A binder for this site has to satisfy two kinds of chemistry at once: a pocket rich in aromatic side chains, with polar groups among them, and a rim where charged loops border hydrophobic patches. The target is a putative polyketide cyclase from Streptomyces coelicolor, and the binder is a 69-residue, three-helix minibinder. All structures and binding changes here come from calculation, not experiment.

Target sequence: MAGHTDNEITIAAPMELVWNMTNDIEKWPGLFSEYASVEVLGRDDDKVTFRLTMHPDADGKVWSWVSERVADPVTRTVRAQRVETGPFQYMNIVWEYAETAEGTVMRWTQDFAMKPDAPVDDAWMTDNINRNSRTQMALIRDRIEQAAGERRTASVLAD

Starting binder: MLTEKELYRVATDALELMWEDPGKYTPETVEKFIMEAFKSKGVSDKDAKKYYKRVLSNMPKILERMGNF

The predicted pose of the binder on its target:
Amino acid sequence: MAGHTDNEITIAAPMELVWNMTNDIEKWPGLFSEYASVEVLGRDDDKVTFRLTMHPDADGKVWSWVSERVADPVTRTVRAQRVETGPFQYMNIVWEYAETAEGTVMRWTQDFAMKPDAPVDDAWMTDNINRNSRTQMALIRDRIEQAAGERRTASVLAD
Amino acid sequence: MLTEKELYRVATDALELMWEDPGKYTPETVEKFIMEAFKSKGVSDKDAKKYYKRVLSNMPKILERMGNF
Repeated sequence: MAGHTDNEITIAAPMELVWNMTNDIEKWPGLFSEYASVEVLGRDDDKVTFRLTMHPDADGKVWSWVSERVADPVTRTVRAQRVETGPFQYMNIVWEYAETAEGTVMRWTQDFAMKPDAPVDDAWMTDNINRNSRTQMALIRDRIEQAAGERRTASVLAD
Repeated sequence: MLTEKELYRVATDALELMWEDPGKYTPETVEKFIMEAFKSKGVSDKDAKKYYKRVLSNMPKILERMGNF
């Protein structure tokens, strides 16, 4: 038994901007609503190991875990996984980017399994991840599109 | 008598076992952890069974925040 999600969104912005903004992981607190900080722990060739820290919940609990990722700008693909898996037996992620006439399509695929003793099952977490991914992708799109508009305006004024 | 906020916190602390050690989160270790928390708070054996179920029922709400990589 395992979970799989596949979500995508079109961002009205150039590929280079979308790629750069979503892969500048230390700036994720300004891009995602969930993260208070991202700390790079190490780099080994193209692999980045990093710690994600959530905003405190209503009771002040702060969740944090380590993940790793490899971003390949030639294929415009990112492969990532949790190192500290928390409630997951494993969590594997692929991000893919494609150019279209309307902008850049960003696609997130996630393959996971919950630990056998976790208090929720794969189906429950699949629904949860789909809802959260759609929320975060829409926020990211809006923020990147805002940045794209600001760059266009700044370029015009500098001329 | 424990409040819902205190029961939620016990659930949060129990779920954190999943991050500490691969073998830490089992039905046996989670139950022991929760019952010790109740004992330290002066909860009777009778009330502990009722509170245990409520602690477990809070766990999915906590896990909603864990849906990202």

Target residues are written as letter and number (W63), while "position" always refers to the binder. Each variant is made from the parent sequence, the best design so far.

The first variant changes R to E at position 9 and W to F at position 19, both in helix 1. The arginine hydrogen-bonds to the D59 backbone, and the tryptophan rests on W63, G86 and P87. Predicted binding is greatly reduced. The glutamate finds no lasting partner and the smaller ring leaves W63, though neither loss is established as the cause.

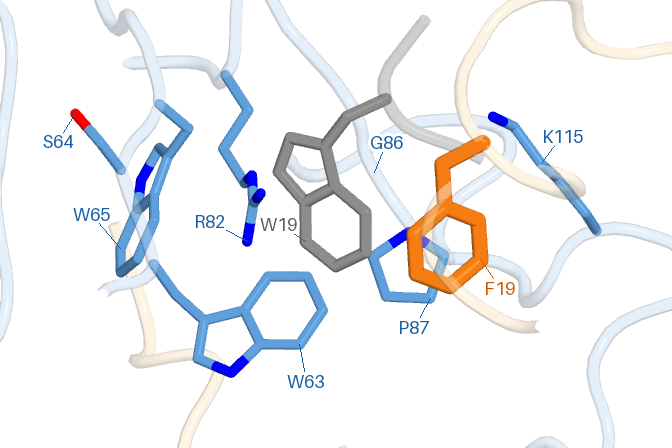
W to F at position 19, old side chain gray and new orange, with target W63, G86 and P87 in blue. The close-ups each come from a single predicted structure, whose polar contacts are dashed; a bond that most other predictions lack is treated as absent in the text.

Next come M to I at positions 18 and 35, E to K at 64 and F to Q at 69. Position 18 touches G86, P87 and A118, position 35 has no stable partner, 64 meets W124 and N128, and 69 sits among W28, I93 and W95. The calculation strongly disfavors the set. No reliable binding geometry emerges, so contacts cannot explain why.

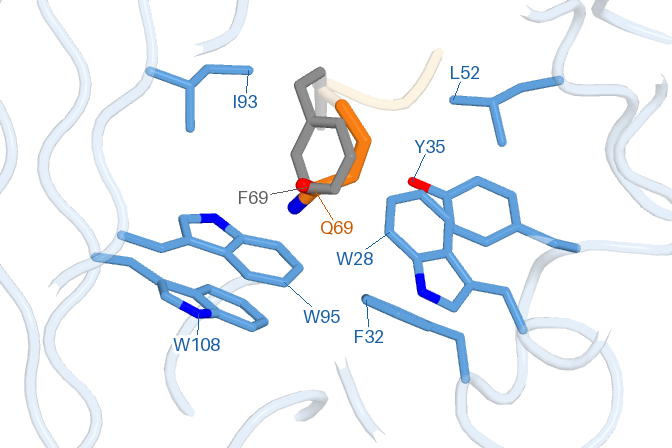
F to Q at position 69, with target W28, I93 and W95.

M to I at position 18 and F to Q at 69 return, joined by Y to S at 25, which lies against D117 and P119, and P to I at 60, against V120 and W124. Predicted binding is improved, and this becomes the parent sequence. The glutamine hydrogen-bonds to W95 and the serine to D117, while position 18 shifts toward D117 and 60 adds P119. Better polar pairing and fuller hydrophobic cover may both contribute.

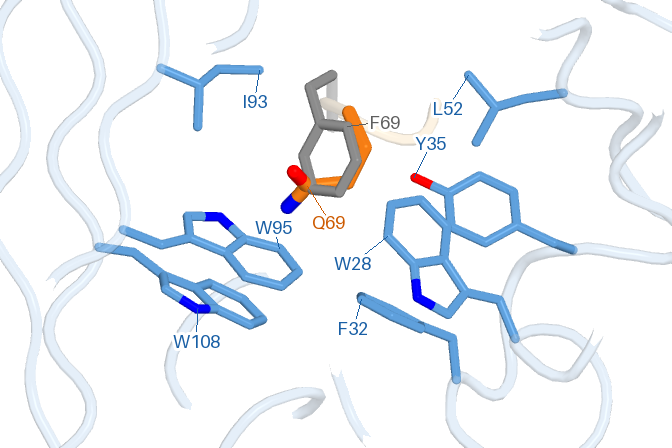
F to Q at position 69, among target W28, F32, Y35 and W95.

Another variant makes I to F at position 18, S to G at 25, T to D at 26 and R to Y at 65. The first two contact D117, the threonine grazes it, and the arginine skims M54 through D57. This is predicted to destabilize the complex severely. The phenylalanine reaches K115 and the tyrosine W63, but position 27 leaves P116 and D117, suggesting a disturbed fit along that target loop.

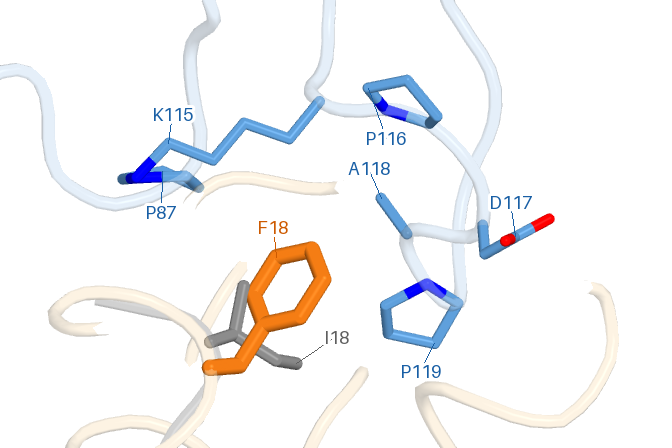
I to F at position 18, beside target K115, D117 and A118.

I to K at position 18 is then combined with D to Q at 21, R to Y at 65 and M to T at 66. The isoleucine lies on D117 and A118 and the methionine on W63 and W65; the others make little contact. The variant is far inferior by the score. Its placement is uncertain, so the cost of removing hydrophobic side chains remains conjecture.

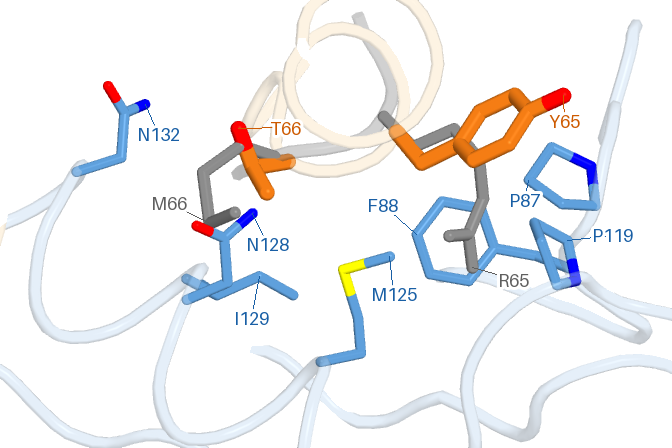
M to T at position 66 and R to Y at 65, old binder overlaid on the new pose, with target M125, I129 and N132.

I to M at position 18 and Q to F at 69 restore the starting residues, replacing the isoleucine on A118 and the glutamine bonded to W95. Predicted binding is reduced. The methionine adds P87 and P119, and the ring contacts I93, W95 and W108 but cannot form the side-chain hydrogen bond. Hydrophobic packing may not repay that loss.

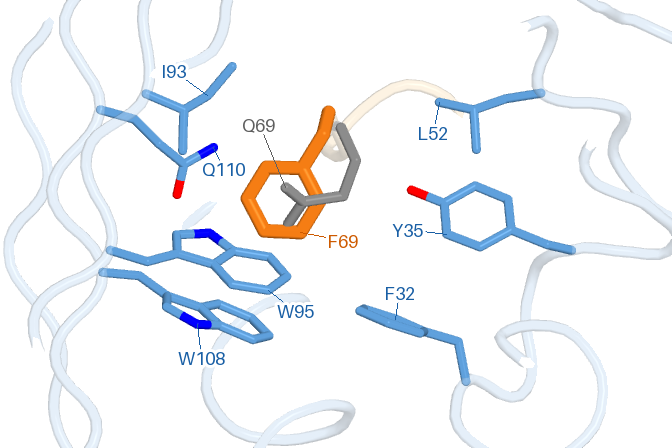
Q to F at position 69, with target I93, W95 and W108.

Q to F at position 69 is also paired with S to L at 25, replacing side chains bonded to W95 and D117 respectively. The calculation heavily disfavors this pair. The ring occupies the pocket much as before, and the leucine only brushes P116 and D117. Both side-chain bonds are gone, though their costs cannot be separated.

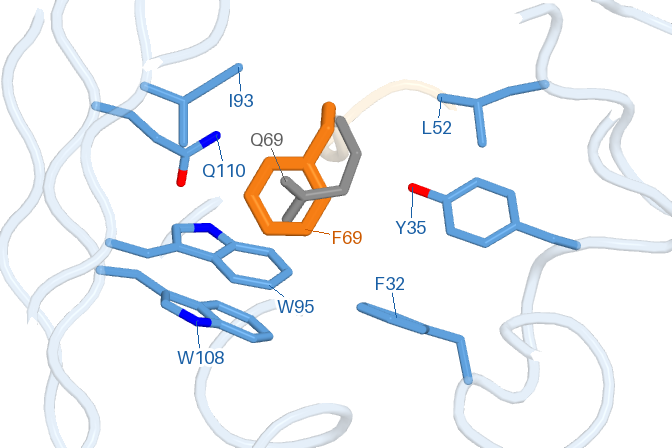
Q to F at position 69, near target F32, W95 and Q110.

S to Q at position 25 again replaces the partner of D117, alongside E to K at 36, away from the interface. Predicted binding is essentially unchanged, and the parent sequence stays. Neither new residue holds a target contact, so the serine's hydrogen bond appears dispensable.

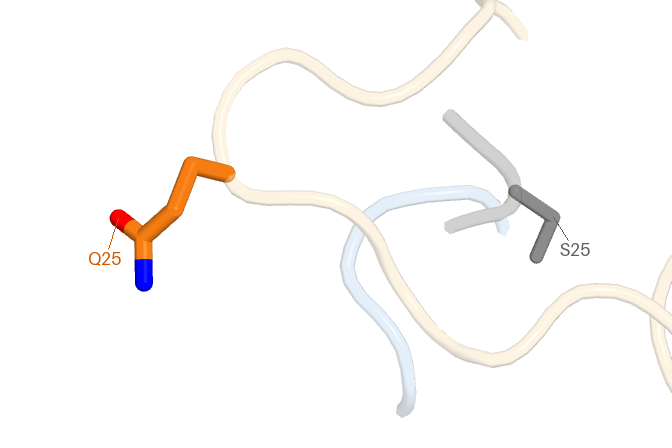
S to Q at position 25, old binder overlaid on the new pose, with no target residue close enough to draw.

I to Y at position 18 accompanies M to N at 66, G to Y at 67 and Q to W at 69. In the parent sequence these touch, respectively, A118, W63, E34 (lightly) and W95. The result is inferior by the score. Position 66 moves to I129 and N132, position 67 takes over W63 and W65, and the tryptophan reaches F50 and A80. New backbone bonds from position 18 apparently do not offset this rearranged tail.

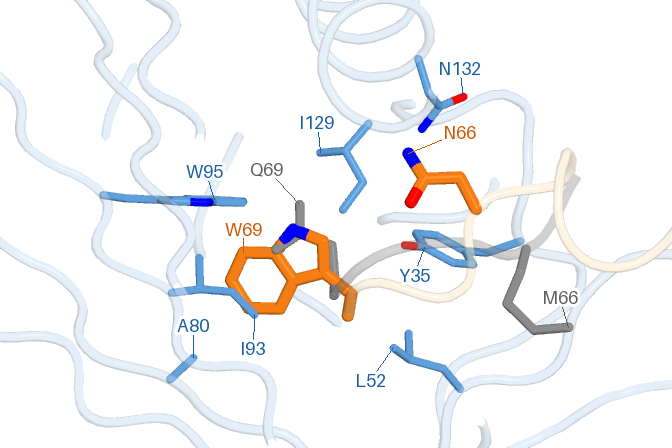
Q to W at position 69 and M to N at 66, with target A80, W95, I129 and N132.

The next substitutions are K to N at position 5, T to Y at 12, I to N at 18 and G to V at 67. The threonine sits on K61 and W63 and the isoleucine on D117 and A118; the others make glancing contacts. Predicted binding is sharply reduced. The tyrosine trades W63 for V62, and position 16 loses its K61 salt bridge, perhaps because the larger ring displaces helix 1.

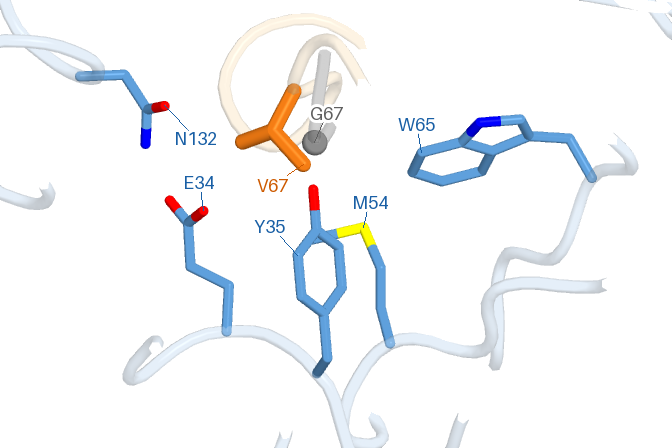
G to V at position 67, with target E34, Y35, W65 and N132.

I to M at position 18 is tried with I to Y at 60, E to K at 64 and Q to I at 69. Position 18 contacts A118, positions 60 and 64 share W124, and 69 bonds to W95. Together they are predicted to destabilize the complex greatly. The tyrosine misses W124 and the new isoleucine cannot hydrogen-bond to W95; either could be costly.

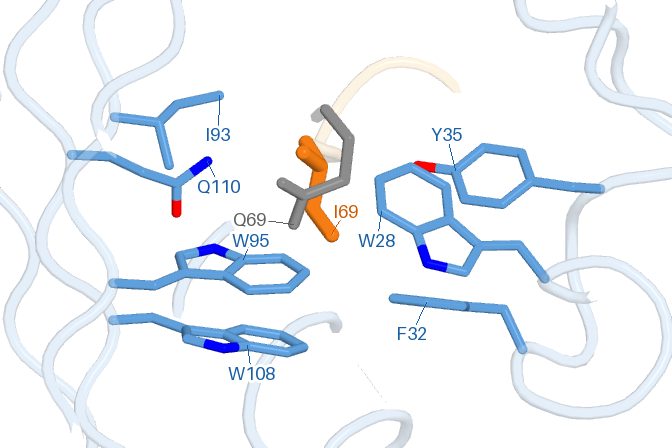
Q to I at position 69, among target F32, I93, W95 and W108.

W to F at position 19, over W63, G86 and P87, is now paired with E to K at 64, on W124. The calculation favors this variant, and both substitutions carry forward. Here the phenylalanine keeps W63, and the lysine still lies on W124. These contacts do not explain the gain, but both substitutions appeared in disfavored variants, so context probably matters.

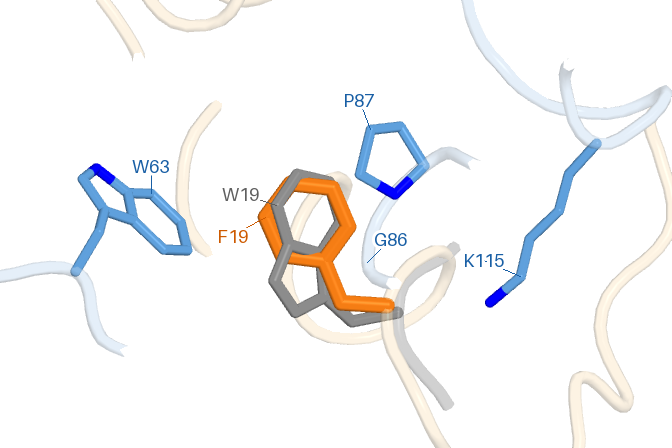
W to F at position 19, against target W63, G86 and P87.

T to V at position 12, on K61 and W63, comes with substitutions at noncontacting sites: T to D at 29, K to E at 32 and D to E at 45. Predicted binding is slightly improved, giving a new parent sequence. Valine keeps the same partners and may suit the W63 ring better, although the added negative charge could also contribute.

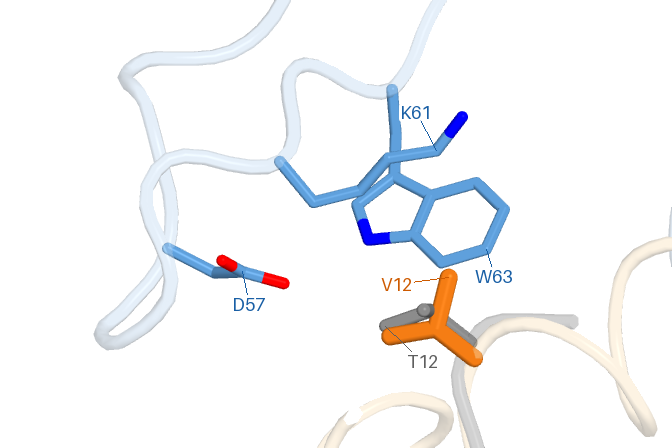
T to V at position 12, with target D57, K61 and W63.

A further variant has K to H at positions 5 and 64, S to Y at 25 and I to L at 60. Position 5 is unengaged, 25 bonds to D117, and 60 and 64 touch W124. It is probably inferior by the score. Histidine at 64 gains a hydrogen bond to N128, but the leucine loses W124, hinting that side-chain shape matters there.

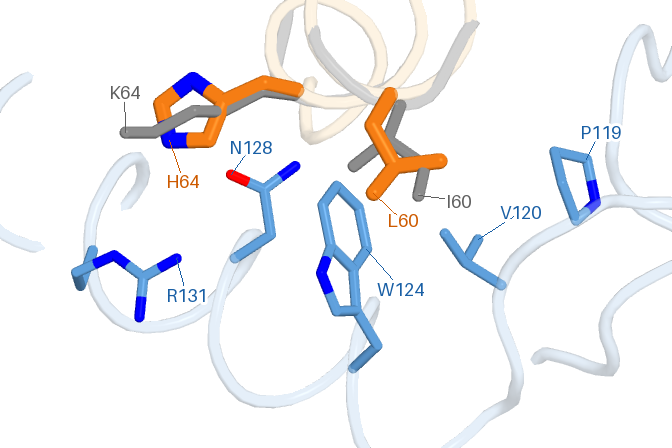
K to H at position 64 and I to L at 60, near target V120, W124 and N128.

Charges change with R to E at position 9, D to R at 21, E to K at 36 and S to E at 40. Only the aspartate has a partner, T85. Predicted binding is about the same, and the parent sequence is retained. Position 21 now bonds to K115 through its backbone and the rest remain free, suggesting tolerant sites.

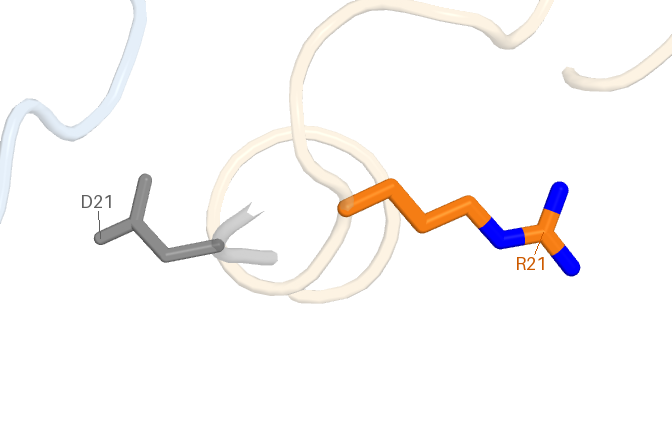
D to R at position 21, old binder overlaid on the new pose, with no target residue in drawing range.

F to V at position 19 joins G to Y at 23, P to K at 27 and R to I at 65. The old residues meet, respectively, W63 and P87, K115 (faintly), P116 and D117, and M54, H55 and D57. The calculation disfavors the combination. Valine loses W63 and P87, and isoleucine only grazes the target, so both may be too short.

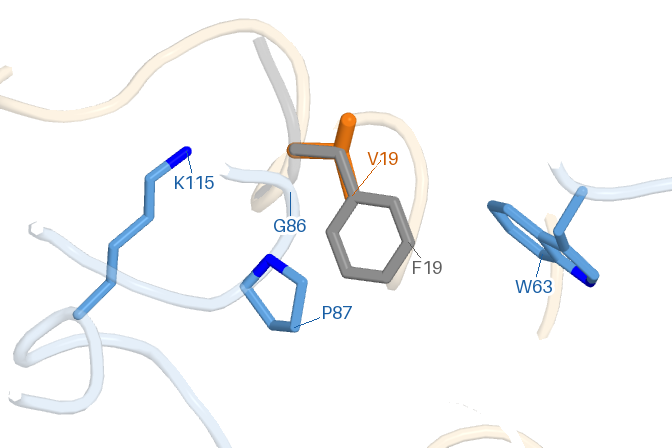
F to V at position 19, with target W63, G86, P87 and K115.

I to M at position 18, S to Y at 25, I to F at 60 and Q to F at 69 replace partners of A118, D117, W124 and W95 respectively. Predicted binding is much reduced. The ring at 60 misses W124 and the ring at 69 forfeits hydrogen bonds to W95 and Q110, which plausibly accounts for part of the drop.

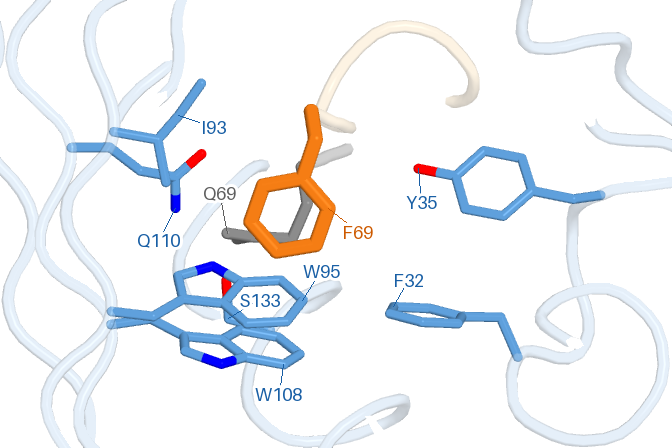
Q to F at position 69, beside target W95, W108 and Q110.

R to N at position 65 and Q to L at 69 replace side chains bonded to the H55 backbone and to W95 and Q110. The pair is predicted to destabilize the complex. Asparagine scarcely reaches M54, and leucine settles among W28, L52 and I93 without side-chain hydrogen bonds. Lost polar contacts at either site may be responsible.

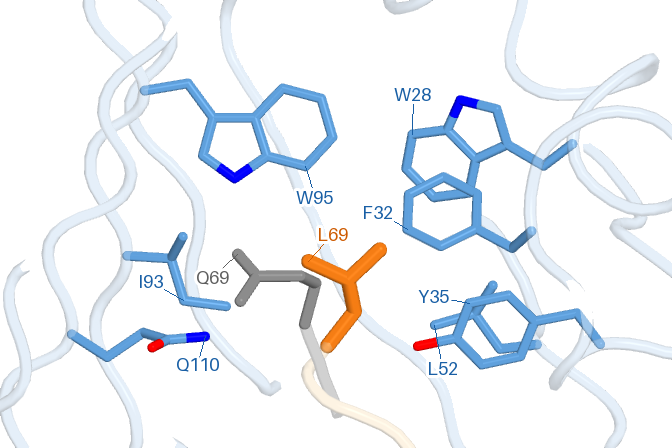
Q to L at position 69, among target W28, L52, I93 and W95.

The best design is the variant that introduced valine at position 12, and it is far superior to the start by the score. It carries V at position 12, I at 18, F at 19, S at 25, D at 29, E at 32 and 45, I at 60, K at 64 and Q at 69.

Final binder: MLTEKELYRVAVDALELIFEDPGKSTPEDVEEFIMEAFKSKGVSEKDAKKYYKRVLSNMIKILKRMGNQ

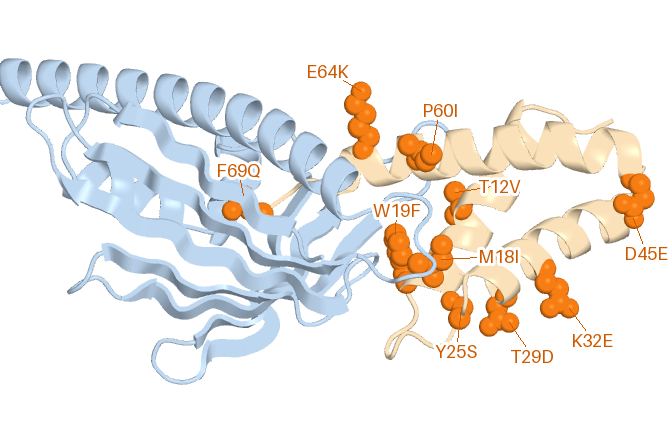
The final complex, target pale blue and binder pale orange, with side chains that differ from the start as orange spheres.

The predictions favor a polar tip in the aromatic pocket and moderately sized hydrophobic residues around it, although no substitution is tested alone. Position 69 does best as glutamine, bonded to W95 and Q110. Isoleucine suits position 18, against D117 and A118, and position 60, across P119, V120 and W124. Valine at 12, phenylalanine at 19 and methionine at 66 cover W63, while glutamate at 16 pairs with K61 and arginine at 65 reaches the H55 backbone. Charge away from the interface seems fairly free to vary. The calculations disfavor variants with a hydrophobic residue at 69, an aromatic ring at 12, 18 or 60, a small side chain at 19 or 65, or a short polar one at 66.